Mutating a nanobody against an isochorismatase family protein

The target was an isochorismatase family protein from Enterobacteriaceae, possibly just one domain of it. Its site was a largely helical surface flanked by loops, and the binder was a 115-residue nanobody. All structures and binding effects described here were predicted by computation, and none was measured in a laboratory.

Target sequence: MANKVNWSITPSRSLLLVHDMQNFFLNPLPELLRNTLLTNCAQLLAWARGQSIPVVYTGQKGSMNAKERGLLYDFWGVGMDADPVHTAITPLLSPQPGEPVLKKWRYSAFFSSELANIFSDQQRDQIIICGVYAQIGILTTALDAYSRDIEVFLVRDAIADFSQAAHQRM

Starting nanobody: QVQLQESGGGLVQAGGSLRLSCAASGSITSLGMVTWYRQAPGKQREWVATMLQGGSTLYASSVEGRFTLSRDNAKNTVYLQMNSLKPEDTAVYYCNLYRGQREYWGQGTQVTVSS

Here is the predicted structure of the unmutated complex.
């Protein structure tokens, strides 16, 4: 798809969302793909911090029951357990003080979270998204942001998809 | 050791174009993240554009649509094509390489845009 909007970021309007970079989601990726993803995300994170762009993380709760997971169960099965090794955000991208980690319940990072309030409180209206997985959590979050008049910037080299994780076993 | 050298700066009339180069040398087989900054006398350094190792590019709104990043991996060089230049673009342009969690800076190249 051709992007008709040039990448045009105003750091004072921007927020970086580091989406679901938990070990559970990263471990199934082929090693080369995982390392490339981590390198690009770490570079983007370093850049954002250098621009004083607020950084917000999301992470899914481990050991969701069927009601808590809803339709995610149909696409992904039982999901992540509560073991801290699996739920932890990868150390290379560790949150710093002042960088909140929001609990994520559904595909959109806005669902039942403080994300919208953070944008409003900090008067930001551009979201830069990296992390996993493009389909469907990142895509849904991007559409939700657009519906809220937040300009969306997807950093393709810093995003991986579930289908890439599934190919690891082949 | 990695060293960076900017080049391509100079004097140009408003509306003109320049292409800046940031060449990395030393023991380097690939570029990391390359960022251009600029600094006018008496002002704070301003972010201009960034290319991630994977090739994604980010641009400041002040240069959107006028500046374009590209790279030549064989030469370990990133280019900043600067079109439709304005007097406000006058500054020393610096490239920054972020690789292996280390930063490297060039010495800068002067761009002067006359009205």
């Amino acid at each position: 798809m051709a992007n008709k909007v040039n990448w045009s970021i105003t750091p004072s309007r921007s927020l970086l969302l580091v989406h679901d970079m938990q070990n559970f989601f990263l471990n199934p990726l082929p090693e080369l793909l995982r390392n490339t993803l981590l390198t690009n995300c770490a570079q983007l994170l370093a850049w954002a911090r250098g621009q004083s762009i607020p950084v917000v993380y999301t992470g899914q709760k481990g050991s969701m029951n069927a009601k808590e997971r809803g339709l995610l169960y149909d696409f992904w099965g039982v999901g992540m357990d509560a073991d801290p090794v699996h739920t932890a955000i990868t150390p290379l991208l560790s949150p710093q003080p002042g960088e909140p980690v929001l609990k994520k319940w559904r595909y959109s990072a806005f669902f039942s979270s403080e994300l919208a309030n953070i944008f409003s409180d900090q008067q930001r209206d551009q979201i830069i998204i990296c992390g996993v997985y493009a389909q469907i959590g990142i895509l849904t979050t991007a559409l939700d942001a657009y519906s809220r008049d937040i300009e969306v910037f997807l950093v393709r080299d810093a995003i991986a998809d579930f289908s890439q994780a599934a190919h690891q076993r082949m | 050791q990695v060293q960076l050298q900017e080049s391509g700066g100079g004097l140009v009339q408003a509306g003109g174009s320049l292409r800046l180069s940031c060449a990395a040398s030393g023991s380097i087989t690939s570029l990391g993240m390359v960022t251009w900054y600029r600094q006018a006398p008496g002002k704070q350094r301003e972010w201009v554009a960034t290319m991630l190792q994977g090739g994604s590019t980010l641009y400041a709104s002040s240069v959107e649509g006028r500046f374009t990043l590209s790279r030549d991996n064989a030469k370990n060089t990133v280019y900043l094509q600067m079109n439709s230049l304005k007097p406000e673009d006058t500054a020393v342009y610096y490239c920054n390489l972020y690789r292996g969690q280390r930063e490297y800076w060039g010495q800068g190249t002067q761009v002067t845009v006359s009205s």

Numbering runs sequentially along each chain, without an antibody scheme. The site included the target's helical Asn40, Gln43, Leu44, Ala46 and Trp47, with Ile9 and Asp157 in loops. The nanobody approached it mainly through CDR2, helped by CDR1, CDR3 and the framework. Every mutation below was in the nanobody, and each candidate was built from and compared with the template, meaning the best design so far.

1. The first candidate had asparagine in place of Tyr59, a CDR2 residue whose backbone hydrogen-bonded to the backbone of target Ile9. Predicted binding improved, and this became the template. Asn59 kept the same bond, which needs no particular side chain, so the contacts did not explain the gain.

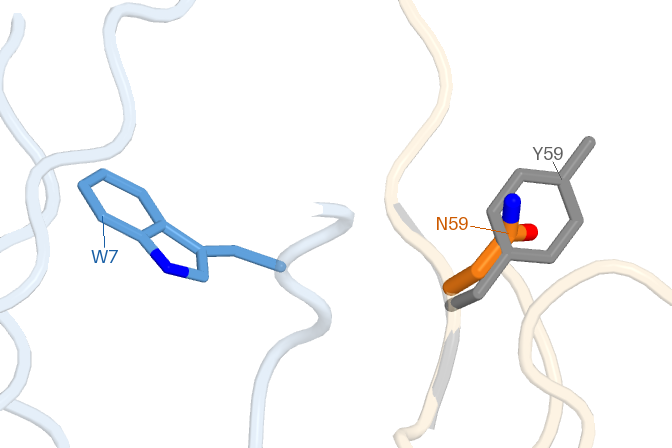
Asparagine in place of Tyr59 near target Trp7, with the old side chain gray, the new one orange and target residues blue. Each close-up shows one of several predicted models, with close polar atoms joined by dashes; only those that persist from model to model count as bonds in the text.

2. Next came tyrosine in place of Gln53 and glutamate in place of Gly55, both in CDR2. Gln53 had hydrogen-bonded to target Gln43 through backbone and side chain, and the Gly55 backbone to target Asp157. The modelled interaction got much weaker, with no reliable docking arrangement. Losing the glutamine pairing or bringing a negative charge near Asp157 could each have been responsible.

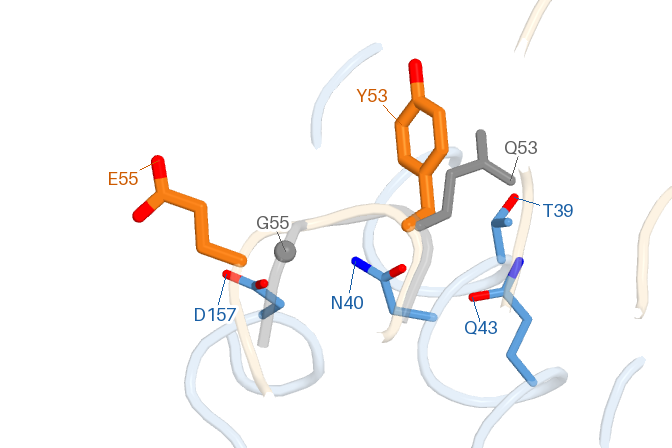
Tyrosine in place of Gln53 and glutamate in place of Gly55, with target Thr39, Asn40, Gln43 and Asp157.

3. This candidate carried tryptophan in place of Leu58 and glutamine in place of Arg99. In CDR2, Leu58 had rested against target Ile9 and Trp47, while Arg99 in CDR3 had no consistent contact. Predicted binding improved, and both mutations entered the template. Trp58 kept leucine's partners and also reached target Met1 and Leu44. Several contacts disappeared, including the Asn59 backbone bond to target Ile9. Fuller coverage of a hydrophobic patch plausibly outweighed those losses, although Gln99, still without steady contact, may have contributed.

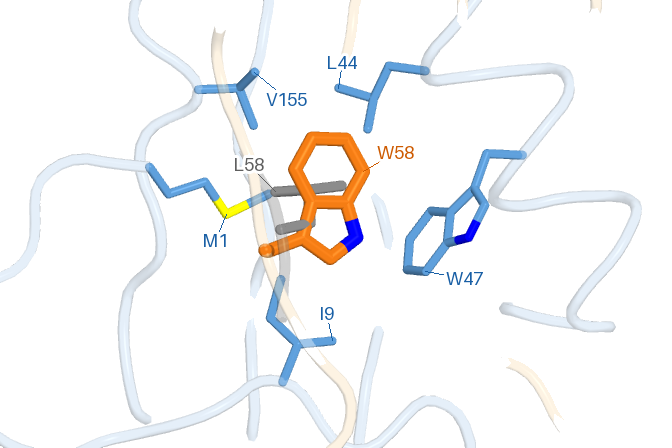
Tryptophan in place of Leu58, with target Met1, Ile9, Leu44, Trp47 and Val155.

4. Valine in place of Thr50 changed a CDR2 residue that both packed against and hydrogen-bonded to target Trp47. Predicted binding fell sharply, and the nanobody could not be placed with confidence. Valine has nearly threonine's shape but lacks its hydroxyl. Without a dependable structure, it was unclear whether that missing group explained the drop.

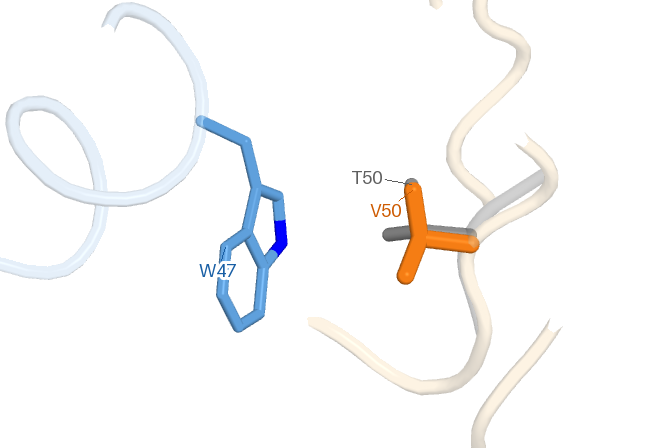
Valine in place of Thr50, beside target Trp47.

5. Valine in place of Thr50 was then paired with tyrosine in place of Asn59. Thr50 had its hydrogen bond and packing with target Trp47, whereas Asn59 only grazed target Ser8 and Ile9. The modelled interaction was far weaker than the template's. Val50 kept the packing without the bond, Tyr59 stayed peripheral, and the nanobody's Tyr37 gained a hydrogen bond to target Gln51. These small changes did not account for so large a loss.

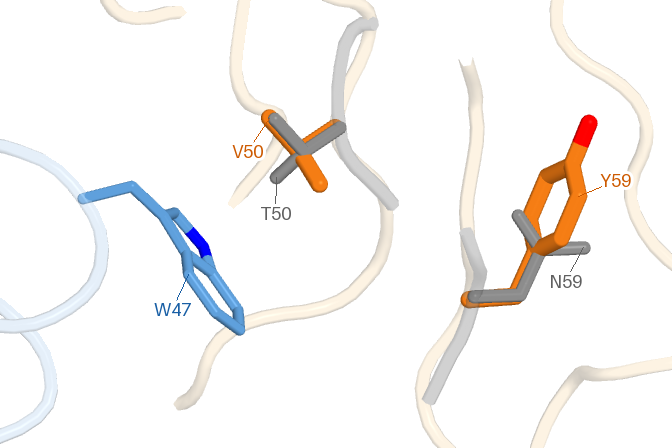
Valine in place of Thr50 and tyrosine in place of Asn59, with target Trp47.

6. Phenylalanine in place of Leu52 enlarged a CDR2 side chain lying against target Gln43 and Leu44. Predicted binding was greatly reduced, and no trustworthy complex emerged. A rigid aromatic ring may have fitted poorly where the branched leucine met the helix.

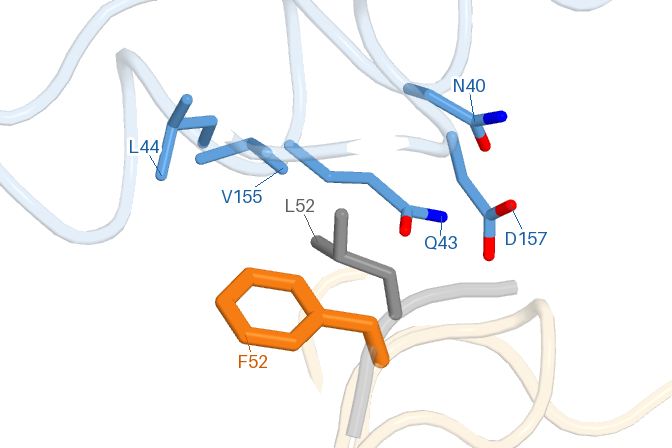
Phenylalanine in place of Leu52, with target Asn40, Gln43, Leu44, Val155 and Asp157.

7. Asparagine in place of Ser56 came with valine in place of Tyr98. Ser56 in CDR2 had nestled against target Asp157, hydrogen-bonding through backbone and side chain, and Tyr98 in CDR3 had covered target Gln43 and Ala46. The modelled interaction weakened greatly, leaving the binding position uncertain. Asparagine may have been too long for serine's bonding geometry, or valine too short to replace the ring.

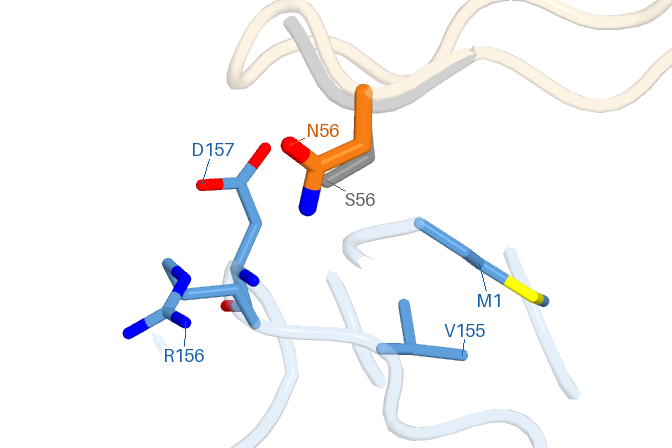
Asparagine in place of Ser56, overlaid on the template's pose, with target Met1, Val155, Arg156 and Asp157.

8. Here the mutations were alanine in place of Gly32 and leucine in place of Trp58. Gly32 in CDR1 had just brushed target Gln43, while Trp58 spanned target Met1, Ile9, Leu44 and Trp47. Predicted binding dropped steeply, with no credible placement. Reduced hydrophobic coverage was one likely factor, but earlier designs had docked with Leu58, so the added methyl at position 32 may also have mattered.

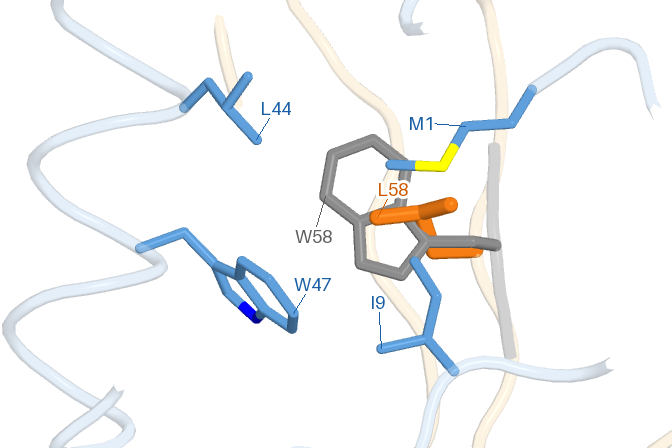
Leucine in place of Trp58, overlaid on the template's pose, with target Met1, Ile9, Leu44 and Trp47.

9. Glycine in place of Gln101 removed a CDR3 side chain that made only glancing contact with target Leu92. Predicted binding was essentially unchanged, and the template stayed as it was. Gly101 had no lasting contact, suggesting that this edge of the interface contributed little.

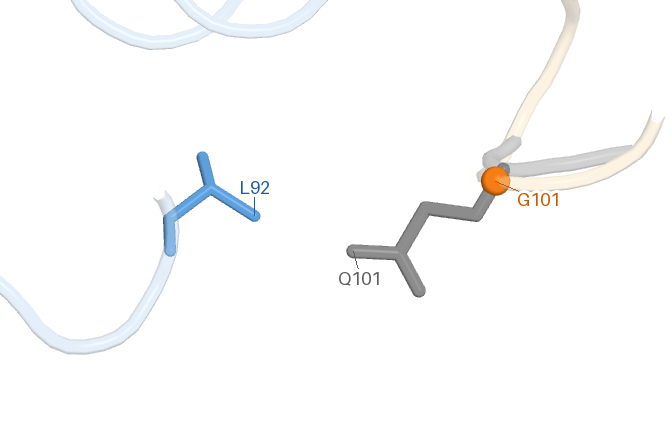
Glycine in place of Gln101, near target Leu92.

10. This candidate combined threonine in place of Ser56 with leucine in place of Asn59. Ser56 had been closely bonded to target Asp157, and Asn59 lay loosely by target Ser8 and Ile9. The modelled interaction became much weaker, and the docking was unreliable. Threonine retains a hydroxyl, but its extra methyl may have crowded the approach to Asp157. An effect of Leu59 could not be excluded.

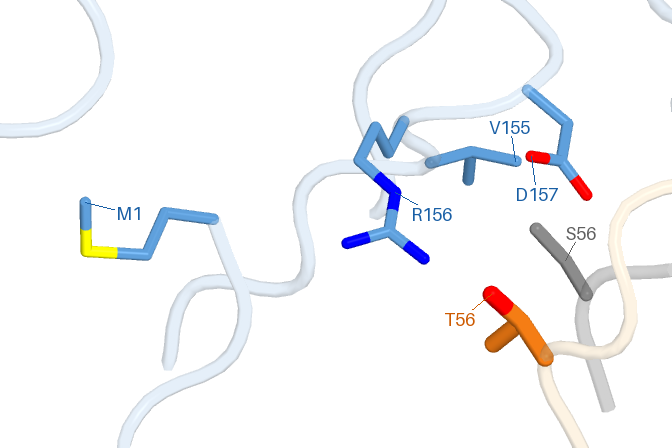
Threonine in place of Ser56, with target Met1, Val155, Arg156 and Asp157.

11. Leucine in place of Gly55 accompanied alanine in place of Thr57. These CDR2 residues had made backbone hydrogen bonds to target Asp157 and Met1, respectively. Predicted binding was reduced. Leu55 kept its bond, but Ala57 lost the Met1 bond and only skimmed target Trp7. The Gln53 side-chain bond to target Gln43 and the Gly54 bond to target Asn40 also went. New contacts from the nanobody's Leu52, Ser56 and Trp58 suggested that the loop had shifted, at a net cost.

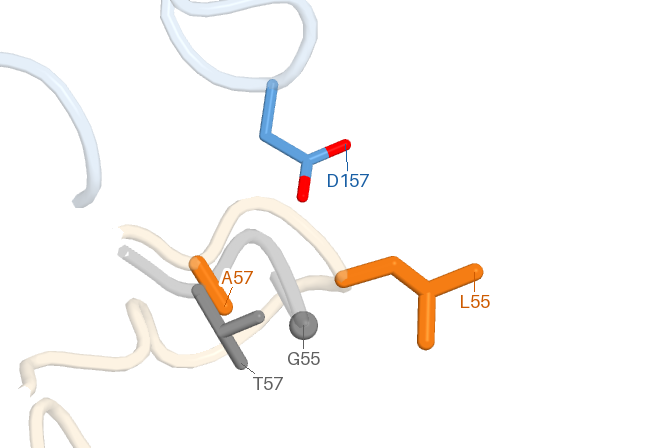
Leucine in place of Gly55 and alanine in place of Thr57, with target Asp157.

12. Valine in place of Thr57 was tried with tyrosine in place of Trp58. Thr57 had bonded backbone to backbone with target Met1, and Trp58 had covered target Met1, Ile9, Leu44 and Trp47. There was a large loss of predicted binding, and the model found no convincing orientation. The smaller, hydroxyl-bearing ring may have suited the hydrophobic patch poorly, though valine could also have disturbed the loop.

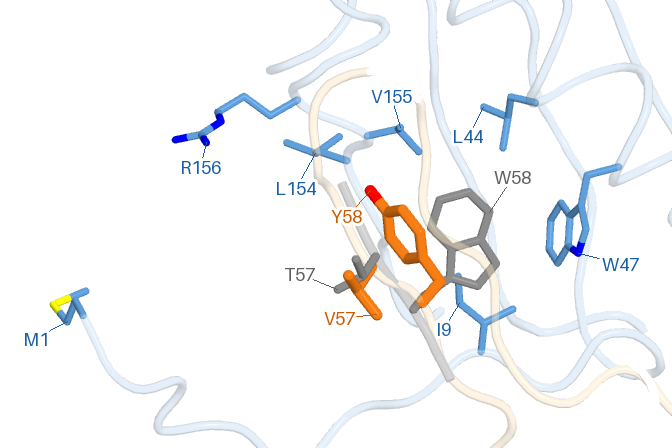
Tyrosine in place of Trp58 and valine in place of Thr57, with target Met1, Ile9, Leu44, Trp47, Leu154, Val155 and Arg156.

13. Valine in place of Thr50 returned, together with histidine in place of Glu103. Thr50 had bonded to and packed against target Trp47, while Glu103 in CDR3 had no steady partner. The modelled interaction got stronger, and this became the template. Val50 kept the packing, His103 made no regular contact, and the nanobody's Ser56 regained a hydrogen bond to the backbone of target Asp157. Only His103 distinguished this from candidate 4, so valine's effect depended on its context. Removing a negative charge might have helped indirectly, but the contacts did not explain the reversal.

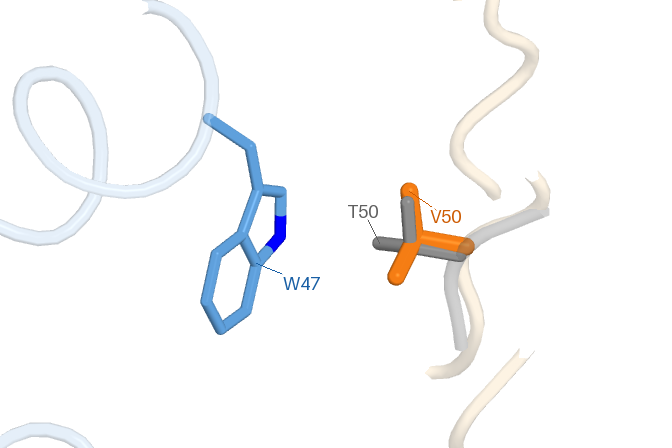
Valine in place of Thr50, beside target Trp47.

14. Phenylalanine in place of Trp58 shrank a ring system that now lay against target Ile9, Leu44 and Trp47. Predicted binding declined, so tryptophan stayed. Phe58 touched target Ile9 and Val155 but lost Leu44 and Trp47, and the nanobody's Ser56 lost its bond to the target Asp157 backbone. The framework gained some packing against target Ser8 and Ile9. This single mutation suggested that tryptophan's breadth was needed to bridge the target's loop and helix.

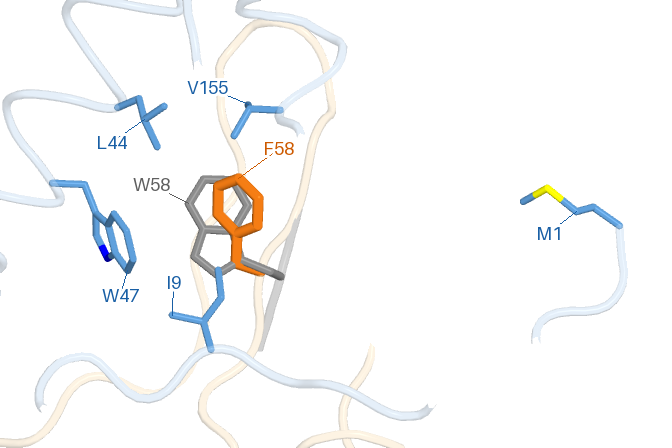
Phenylalanine in place of Trp58, with target Met1, Ile9, Leu44, Trp47 and Val155.

15. Histidine in place of Leu52 was combined with glutamate in place of Gly54. Leu52 had leaned on target Gln43, and the Gly54 backbone had hydrogen-bonded to target Asn40. The modelled interaction was much weaker, with no well-defined complex, and neither mutation was kept. A ring at 52 may again have fitted badly, or glutamate may have strained a turn suited to glycine.

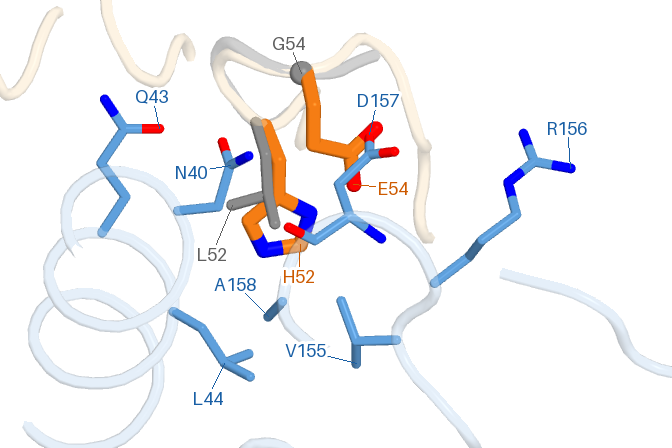
Histidine in place of Leu52 and glutamate in place of Gly54, overlaid on the template's pose, with target Asn40, Gln43, Leu44, Val155, Arg156, Asp157 and Ala158.

Candidate 13 was the best overall, with a confidently modelled interface and far better predicted binding than the starting nanobody. Its changes from the start were Val50, Trp58, Asn59, Gln99 and His103.

Final nanobody: QVQLQESGGGLVQAGGSLRLSCAASGSITSLGMVTWYRQAPGKQREWVAVMLQGGSTWNASSVEGRFTLSRDNAKNTVYLQMNSLKPEDTAVYYCNLYQGQRHYWGQGTQVTVSS

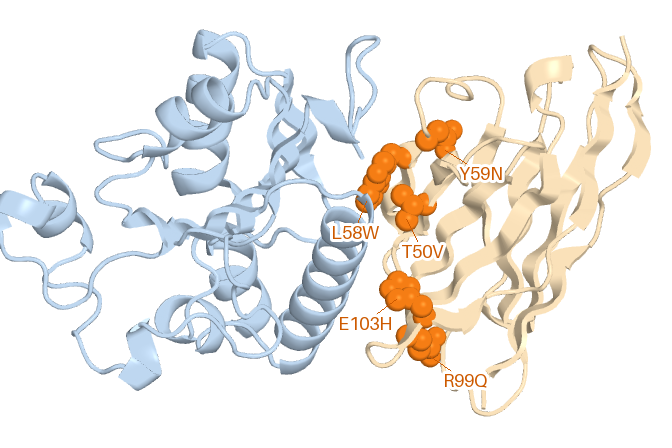
The whole final complex, with the target pale blue, the nanobody pale orange and side chains that differ from the start as orange spheres.

For this target, the predictions favored a broad aromatic side chain at nanobody position 58, with tryptophan covering target Ile9, Leu44 and Trp47. The nanobody's Met33, Trp47 and Val50 added packing around target Trp47, and its Leu52 and Tyr98 lay along the same helix at target Gln43. They also favored a compact CDR2 turn, with Gln53 bonding to target Gln43, Gly54 to target Asn40, and Gly55 and Ser56 to target Asp157. Asparagine was preferred to tyrosine at 59, and valine at 50 was favored only alongside His103. The changes to avoid were rings at 52, smaller side chains at 58, and added bulk or negative charge across 53 to 56, although most of that evidence came from paired mutations.